# Reading a minibinder's interface with a HicB-like antitoxin

The binder covers a surface where a helix, with exposed hydrophobic side chains among charged ones, runs beside a set of strands. This surface belongs to a HicB-like antitoxin domain-containing protein from the Patescibacteria group. All structures and binding outcomes here are computed, not measured.

Target sequence: MNKKKILNYLIIIEPDERTGTDEPCFSVYCPILGLADSGDTIEEAMANMTELIKFHLESLSKEGEPIPIEKPEKGIIGTLQVPLPKLAKLIPA

Starting binder sequence: MSLLEELRRRLREIVERFRREAREEGDPEEEVDEIIRAALRGADTVFKFANKYEDDPEVRRMADRVLESKDRRIRDLRRIAREERERERQ

Structure prediction before any mutation:
Amino acid sequence: MNKKKILNYLIIIEPDERTGTDEPCFSVYCPILGLADSGDTIEEAMANMTELIKFHLESLSKEGEPIPIEKPEKGIIGTLQVPLPKLAKLIPA
Amino acid sequence: MSLLEELRRRLREIVERFRREAREEGDPEEEVDEIIRAALRGADTVFKFANKYEDDPEVRRMADRVLESKDRRIRDLRRIAREERERERQ
């Protein structure tokens, strides 16, 4: 049995609202592949994006295109809690 | 019309609608072009793959989902870019 290689892709999940109805949802993005999707929960958004990524990579492979990969991790992805400086203005990213 | 031609047509319609809406809102053309380029990465490759396996309903379904994903990505990137421009004007 051949061992499968695992590829890791960065995804970004944000709280969002559905177009037209403003119902809450979660948007998910995979920037390196140019994909976006959504789900009613974070888990659903992740599952939907996983299906899209798998199909996209299969398409690239079968068409003989190189598969983009995230660079090997040299660091840790994480978040930090920092104090808000006095007189600071918050700018959405 | 082949599946490839159909998928390309649908994508073109999405792009044309986006460009029309962007012009109506006064969005800079260079920004619009950049958004389209970023969102459409890989789309034609997916459509070529789907065309080769057009008899498989799952392949057709997934190609539709990719097309919808590109449409969504364009709209999301436009919203982000407009919010950034508004913030810079203030």
């Amino acid at each position: 049995m051949n061992k499968k290689k695992i590829l890791n892709y960065l995804i970004i999940i944000e709280p969002d609202e559905r177009t037209g109805t403003d119902e809450p949802c979660f948007s998910v993005y995979c920037p390196i592949l140019g994909l976006a999707d959504s789900g009613d929960t974070i888990e659903e958004a992740m599952a939907n994006m996983t299906e899209l990524i798998k199909f996209h990579l299969e398409s690239l492979s079968k068409e003989g295109e190189p598969i983009p990969i995230e660079k090997p991790e040299k660091g840790i992805i994480g978040t930090l809690q920092v104090p808000l400086p006095k007189l600071a203005k918050l700018i959405p990213a | 019309m082949s599946l490839l031609e159909e998928l390309r047509r649908r994508l073109r319609e999405i792009v044309e609608r986006f460009r029309r809406e962007a012009r109506e809102e006064g969005d800079p053309e260079e920004e619009v072009d950049e958004i389209i380029r970023a969102a459409l990465r890989g789309a034609d490759t997916v459509f070529k793959f789907a065309n080769k396996y057009e008899d498989d309903p799952e392949v057709r379904r997934m190609a539709d989902r990719v097309l919808e994903s590109k449409d969504r990505r364009i709209r999301d990137l436009r919203r982000i870019a407009r919010e950034e421009r508004e913030r810079e004007r203030q």

The 90-residue binder meets the target mainly through helices 3 and 4. Each variant carries one swap in the binder and is compared with the reference, the best design so far.

## R65V

Binder R65, in helix 4, forms salt bridges with target D37 and E51, hydrogen-bonds to the N48 backbone and rests against L52. Is R65V expected to increase affinity?

Prediction: No; a decrease is expected. No reliable bound arrangement emerges. Valine probably lacks the reach and charge that this acidic patch calls for.

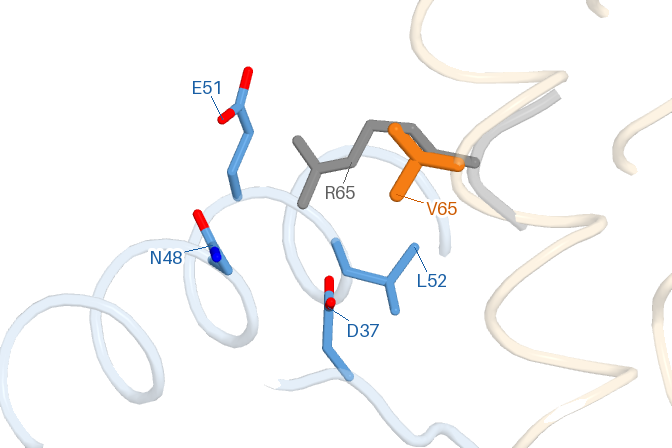
R65V beside target D37, N48, E51 and L52, with the old side chain gray, the new one orange and target residues blue. Each close-up shows one of several predicted models, with close polar atoms joined by dashes; some don't hold up in repeat predictions, and the text doesn't count them.

## A39V

Binder A39, in helix 2, only grazes target G34. Where does the A39V variant land relative to the reference?

Prediction: On par, so alanine stays. Valine makes no lasting contact with the target, suggesting that this position contributes little.

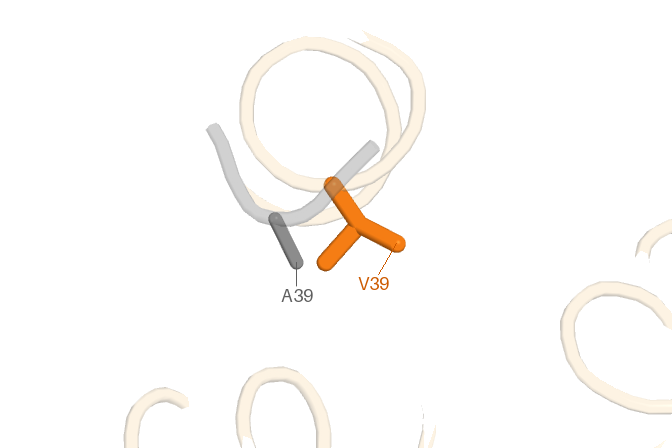
A39V, with no target residue near enough to draw.

## M62F

Binder M62, in helix 4, lies against target E51, L52 and F55. Does M62F compromise recognition of the target?

Prediction: Yes, recognition is compromised. The variant cannot be placed with confidence. A rigid ring may not fit where flexible methionine does.

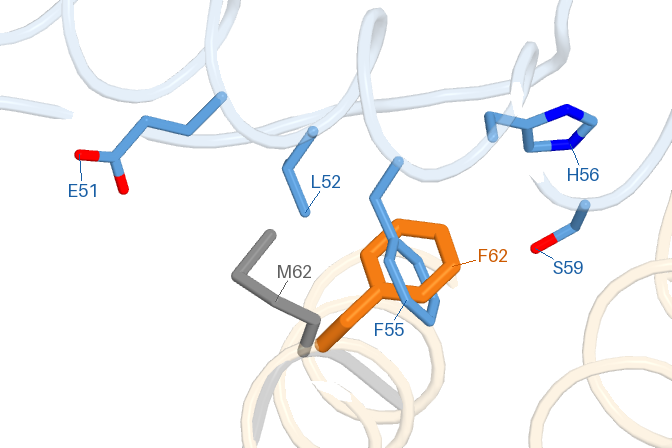
M62F overlaid on the earlier pose, near target E51, L52, F55, H56 and S59.

## R65A

This swap trims binder R65, the partner of target D37, N48, E51 and L52, to a methyl group. Should R65A raise affinity?

Prediction: No; a decrease is expected. The binding mode is again uncertain. Alanine avoids valine's branching, so the likelier problem is the loss of arginine's interactions.

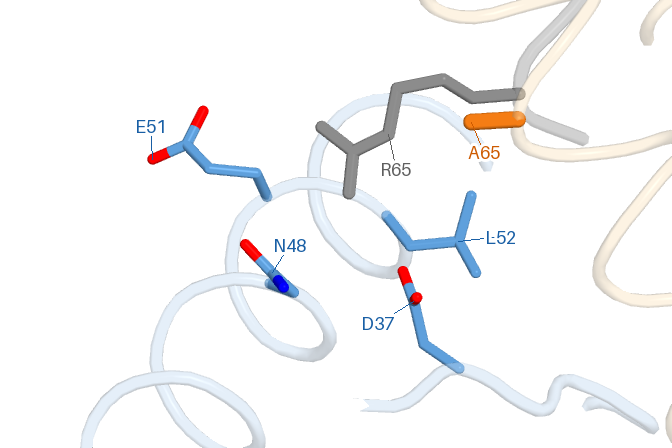
R65A beside target D37, N48, E51 and L52.

## F49Y

Binder F49, in helix 3, spreads across target F55, E58, S59, K62 and E63. Where does adding a hydroxyl through F49Y place the variant?

Prediction: Above the reference, and F49Y is carried forward. Tyrosine keeps that packing and adds a hydrogen bond to target E58. A ring with a polar tip plausibly suits a site where hydrophobic surface meets charged side chains.

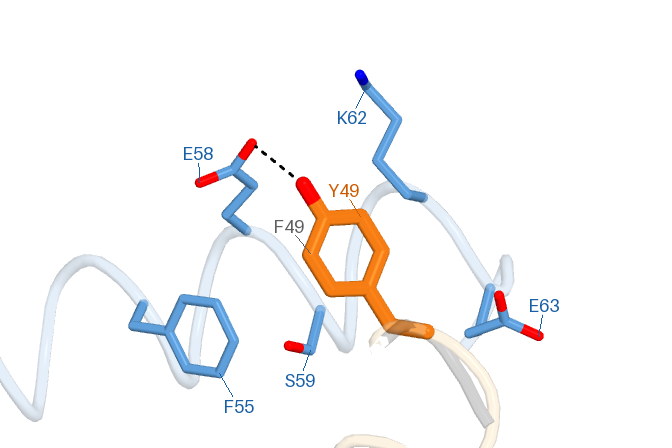
F49Y beside target F55, E58, S59, K62 and E63.

## I80E

Binder I80, in helix 4, has no steady contact with the target. Does I80E compromise recognition?

Prediction: No, recognition improves, and the reference now carries F49Y and I80E. Glutamate makes no steady contact either. Elsewhere, binder K70 gains a hydrogen bond to target H56, while binder R61 loses a salt bridge with target E51. The effect may be indirect, as these contacts offer no clear explanation.

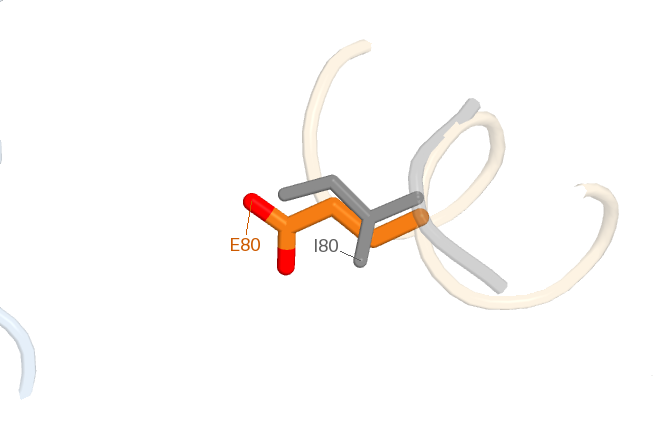
I80E, with no target residue close enough to show.

## D27E

Binder D27 sits in a loop, without lasting target contact. Is lengthening it through D27E expected to increase affinity?

Prediction: No; a large decrease is expected. The glutamate does not engage the target, yet contacts shift. Binder R41 trades a hydrogen bond with target H56 for one with the P31 backbone, and binder R79 bonds to target Y29. Binder Y49 leaves target E63, and binder K70 leaves target H56. Why such a mild swap costs so much is unclear.

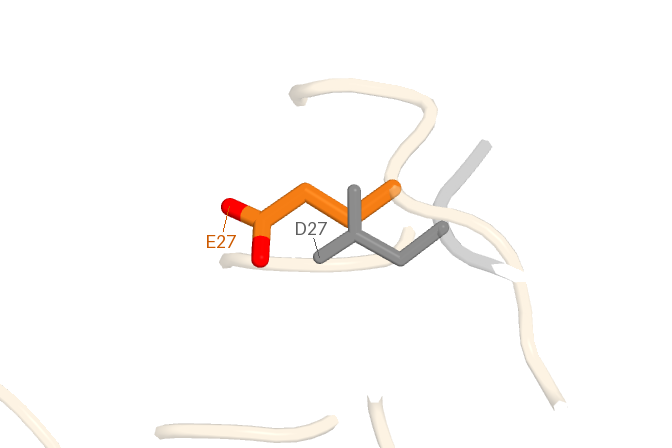
D27E, with no target residue within drawing range.

## R65N

Here a neutral amide replaces binder R65, which pairs with target D37 and E51. Where does the R65N variant land?

Prediction: Far below the reference. No dependable complex is modelled. Asparagine can form hydrogen bonds, but polarity without length or positive charge seems insufficient.

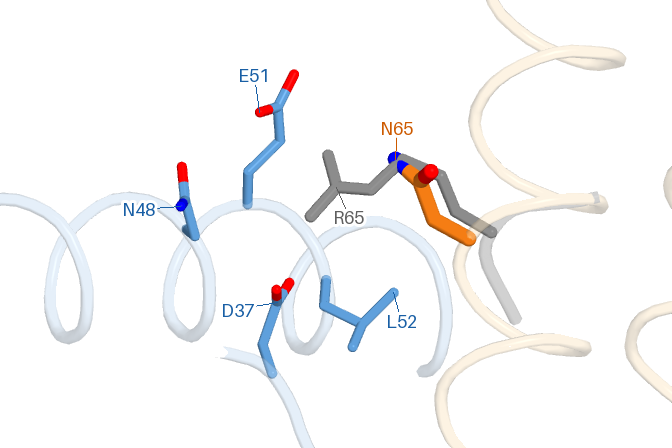
R65N beside target D37, N48, E51 and L52.

## R65Y

Binder R65 also lies along target L52 while reaching D37 and E51. Does putting an aromatic ring there through R65Y compromise recognition?

Prediction: Yes, severely. The binder's placement is uncertain. Tyrosine offers bulk and a hydrogen-bond donor but, like valine, alanine and asparagine, no charge, which points to the salt bridges as the missing feature.

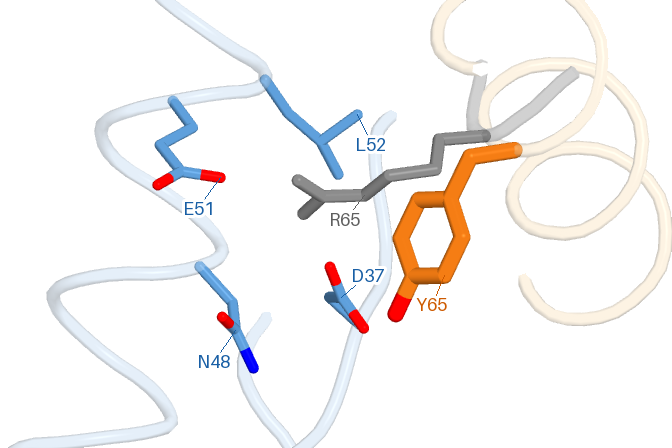
R65Y overlaid on the earlier pose, near target D37, N48, E51 and L52.

## V66W

Binder V66, in helix 4, sits against target F55. Is the much larger side chain of V66W expected to increase affinity?

Prediction: No; a large decrease is expected. No trustworthy pose results. Tryptophan probably needs more room than the space beside target F55 provides.

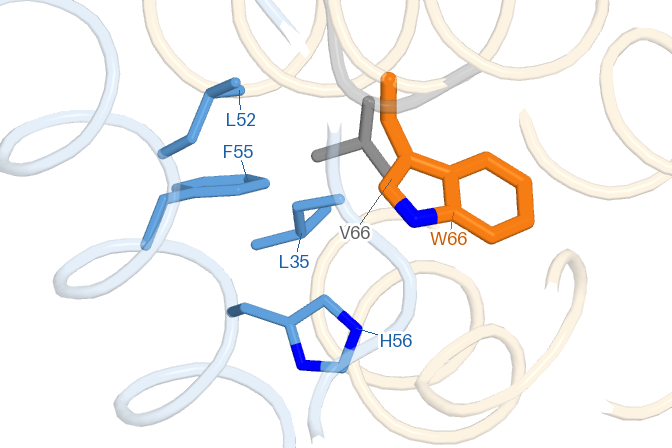
V66W overlaid on the earlier pose, near target L35, L52, F55 and H56.

## Y49F

Binder Y49 covers target F55, E58, S59, K62 and E63 and hydrogen-bonds to E58. Where does Y49F, which restores the original ring with I80E now present, place the variant?

Prediction: Far below the reference. Phenylalanine packs against the same residues but cannot make the hydrogen bond, and binder D76 also loses its hold on target Y29. The hydroxyl is thus favored with or without I80E, though its effect may extend beyond the local bond.

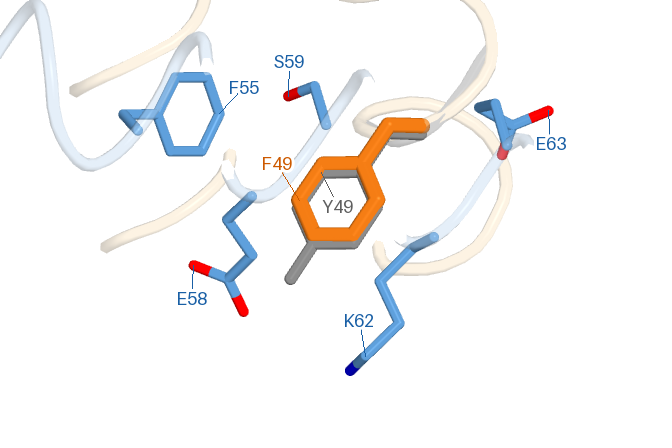
Y49F beside target F55, E58, S59, K62 and E63.

## V59Y

Binder V59, in helix 4, also contacts target F55. Does V59Y compromise recognition?

Prediction: Yes, recognition is badly compromised. Tyrosine still touches F55, but binder K52 no longer packs against target E63, binder M62 leaves target L52, and binder K70 loses its bond to target H56. The larger ring may prop the surfaces apart.

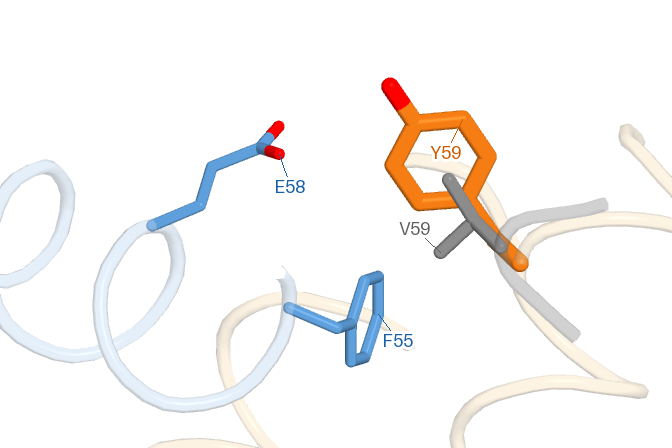
V59Y beside target F55 and E58.

## T45Q

Binder T45, in helix 3, nestles against target L60, E63 and E65. Should T45Q increase affinity?

Prediction: No; a large decrease is expected. Glutamine keeps target L60 and E65 but loses E63, as do the packing contacts of binder Y49 and K52. Compact threonine likely lets helix 3 sit closer to the target.

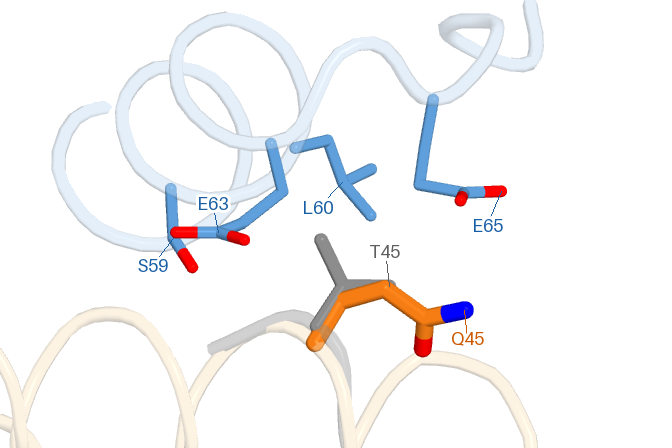
T45Q beside target S59, L60, E63 and E65.

## M62S

This swap puts a small polar residue in place of binder M62, which spans target E51, L52 and F55. Where does the M62S variant land?

Prediction: Far below the reference. Serine reaches only F55. Binder R65 loses its salt bridge with target E51, and binder R41 and K70 lose their hydrogen bonds to target H56. Taken with M62F, this suggests the site needs filling by a hydrophobic chain that can bend to fit.

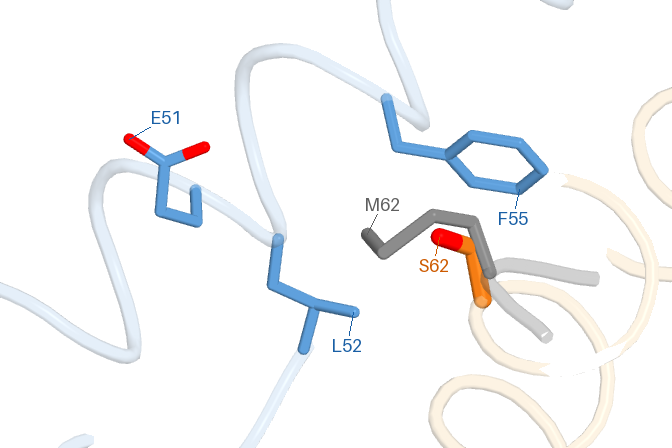
M62S beside target E51, L52 and F55.

## V46F

Binder V46, in helix 3, tucks against target F55, H56 and S59. Does V46F compromise recognition?

Prediction: Yes, and by a wide margin. The modelled complex is too uncertain to assign contacts. Valine is already closely surrounded, so a phenyl ring probably crowds the site.

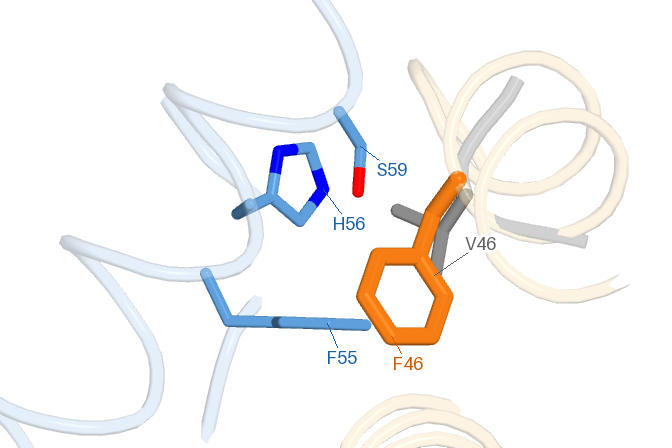
V46F overlaid on the earlier pose, near target F55, H56 and S59.

## V66A

This swap shrinks binder V66, a neighbor of target F55. Is V66A expected to increase affinity?

Prediction: No; a large decrease is expected. Alanine loses F55 and only brushes target L52. Binder R61 regains its salt bridge with target E51, but binder R41, Y49 and K70 lose contacts with target H56, E63 and L33, respectively. Alanine seems to underfill a space that tryptophan overfills.

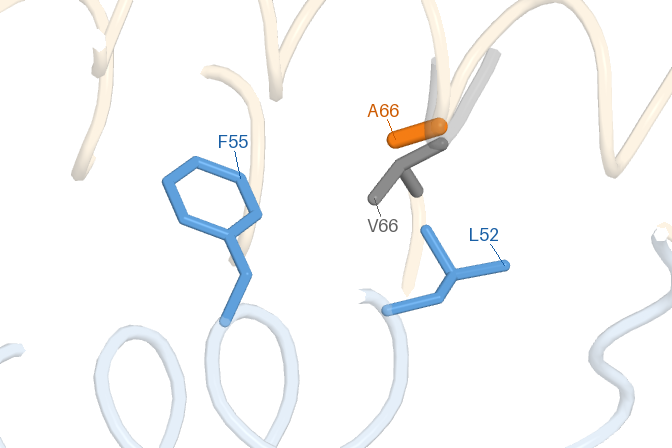
V66A beside target L52 and F55.

## D76H

Binder D76, in helix 4, leans on target Y29 and hydrogen-bonds to it. Where does the D76H variant land?

Prediction: Above the reference, so D76H is kept. Histidine packs against Y29 without the hydrogen bond, and binder R73 shifts from target A36 to P31. A ring may suit the tyrosine better, and removing a negative charge near target E14 may also help.

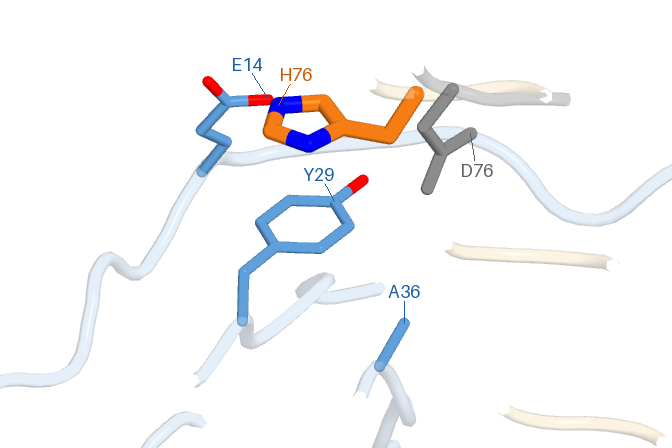
D76H beside target E14, Y29 and A36.

## R61Q

Binder R61, in helix 4, makes only marginal contact with target E51. Does R61Q compromise recognition?

Prediction: No, recognition is essentially unaffected, and arginine stays. Glutamine has no persistent target contact. Binder R65 already pairs with target E51, which may make this charge dispensable.

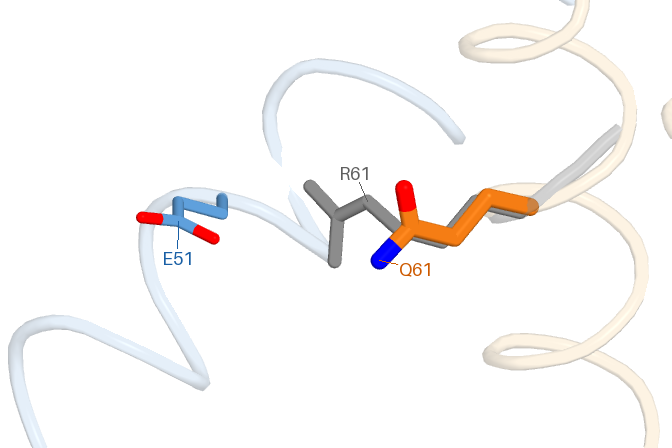
R61Q beside target E51.

## The resulting design

The best design combines F49Y, D76H and I80E. Its modelled interface is confident, and it is predicted to bind far better than the starting binder.

Final binder sequence: MSLLEELRRRLREIVERFRREAREEGDPEEEVDEIIRAALRGADTVFKYANKYEDDPEVRRMADRVLESKDRRIRHLRREAREERERERQ

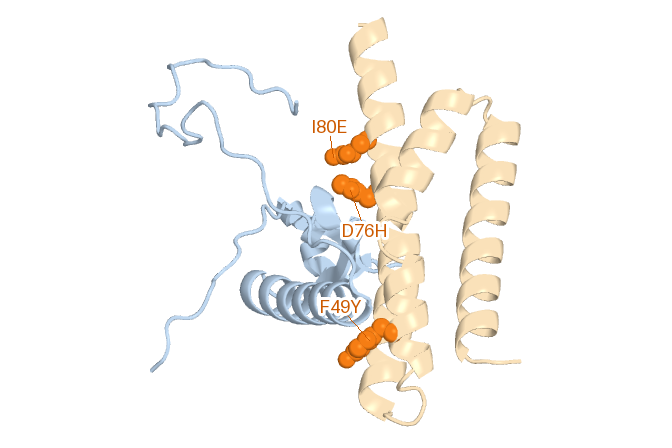
The whole final complex, with the target pale blue, the binder pale orange and side chains that differ from the start as orange spheres.

## What this target wants from a binder

The predictions favor a close fit around target F55: valines at binder positions 46, 59 and 66, and flexible methionine at 62. Compact threonine is preferred at binder 45, and arginine at 65, where it bridges target D37 and E51.

At the edges, they favor rings with polar groups: tyrosine at binder 49 and histidine at 76, against target Y29. The hydrogen bond from binder Y49 to target E58 is absent from the final model, so it may not be the whole reason for that preference. Binder R41, S69 and K70 hydrogen-bond to the target backbone, while binder K52 and R79 pair with target E63 and E14, but none of these is tested by a swap.

Binder E80 and D27 are favored for reasons the contacts leave open, and E80 even ends up near the like charge of target E14. Binder positions 39 and 61 tolerate the swaps tried. The predictions argue against aromatic bulk at binder 46, 59, 62 or 66, small residues at 62 or 66, glutamine at 45, and neutral replacements for R65.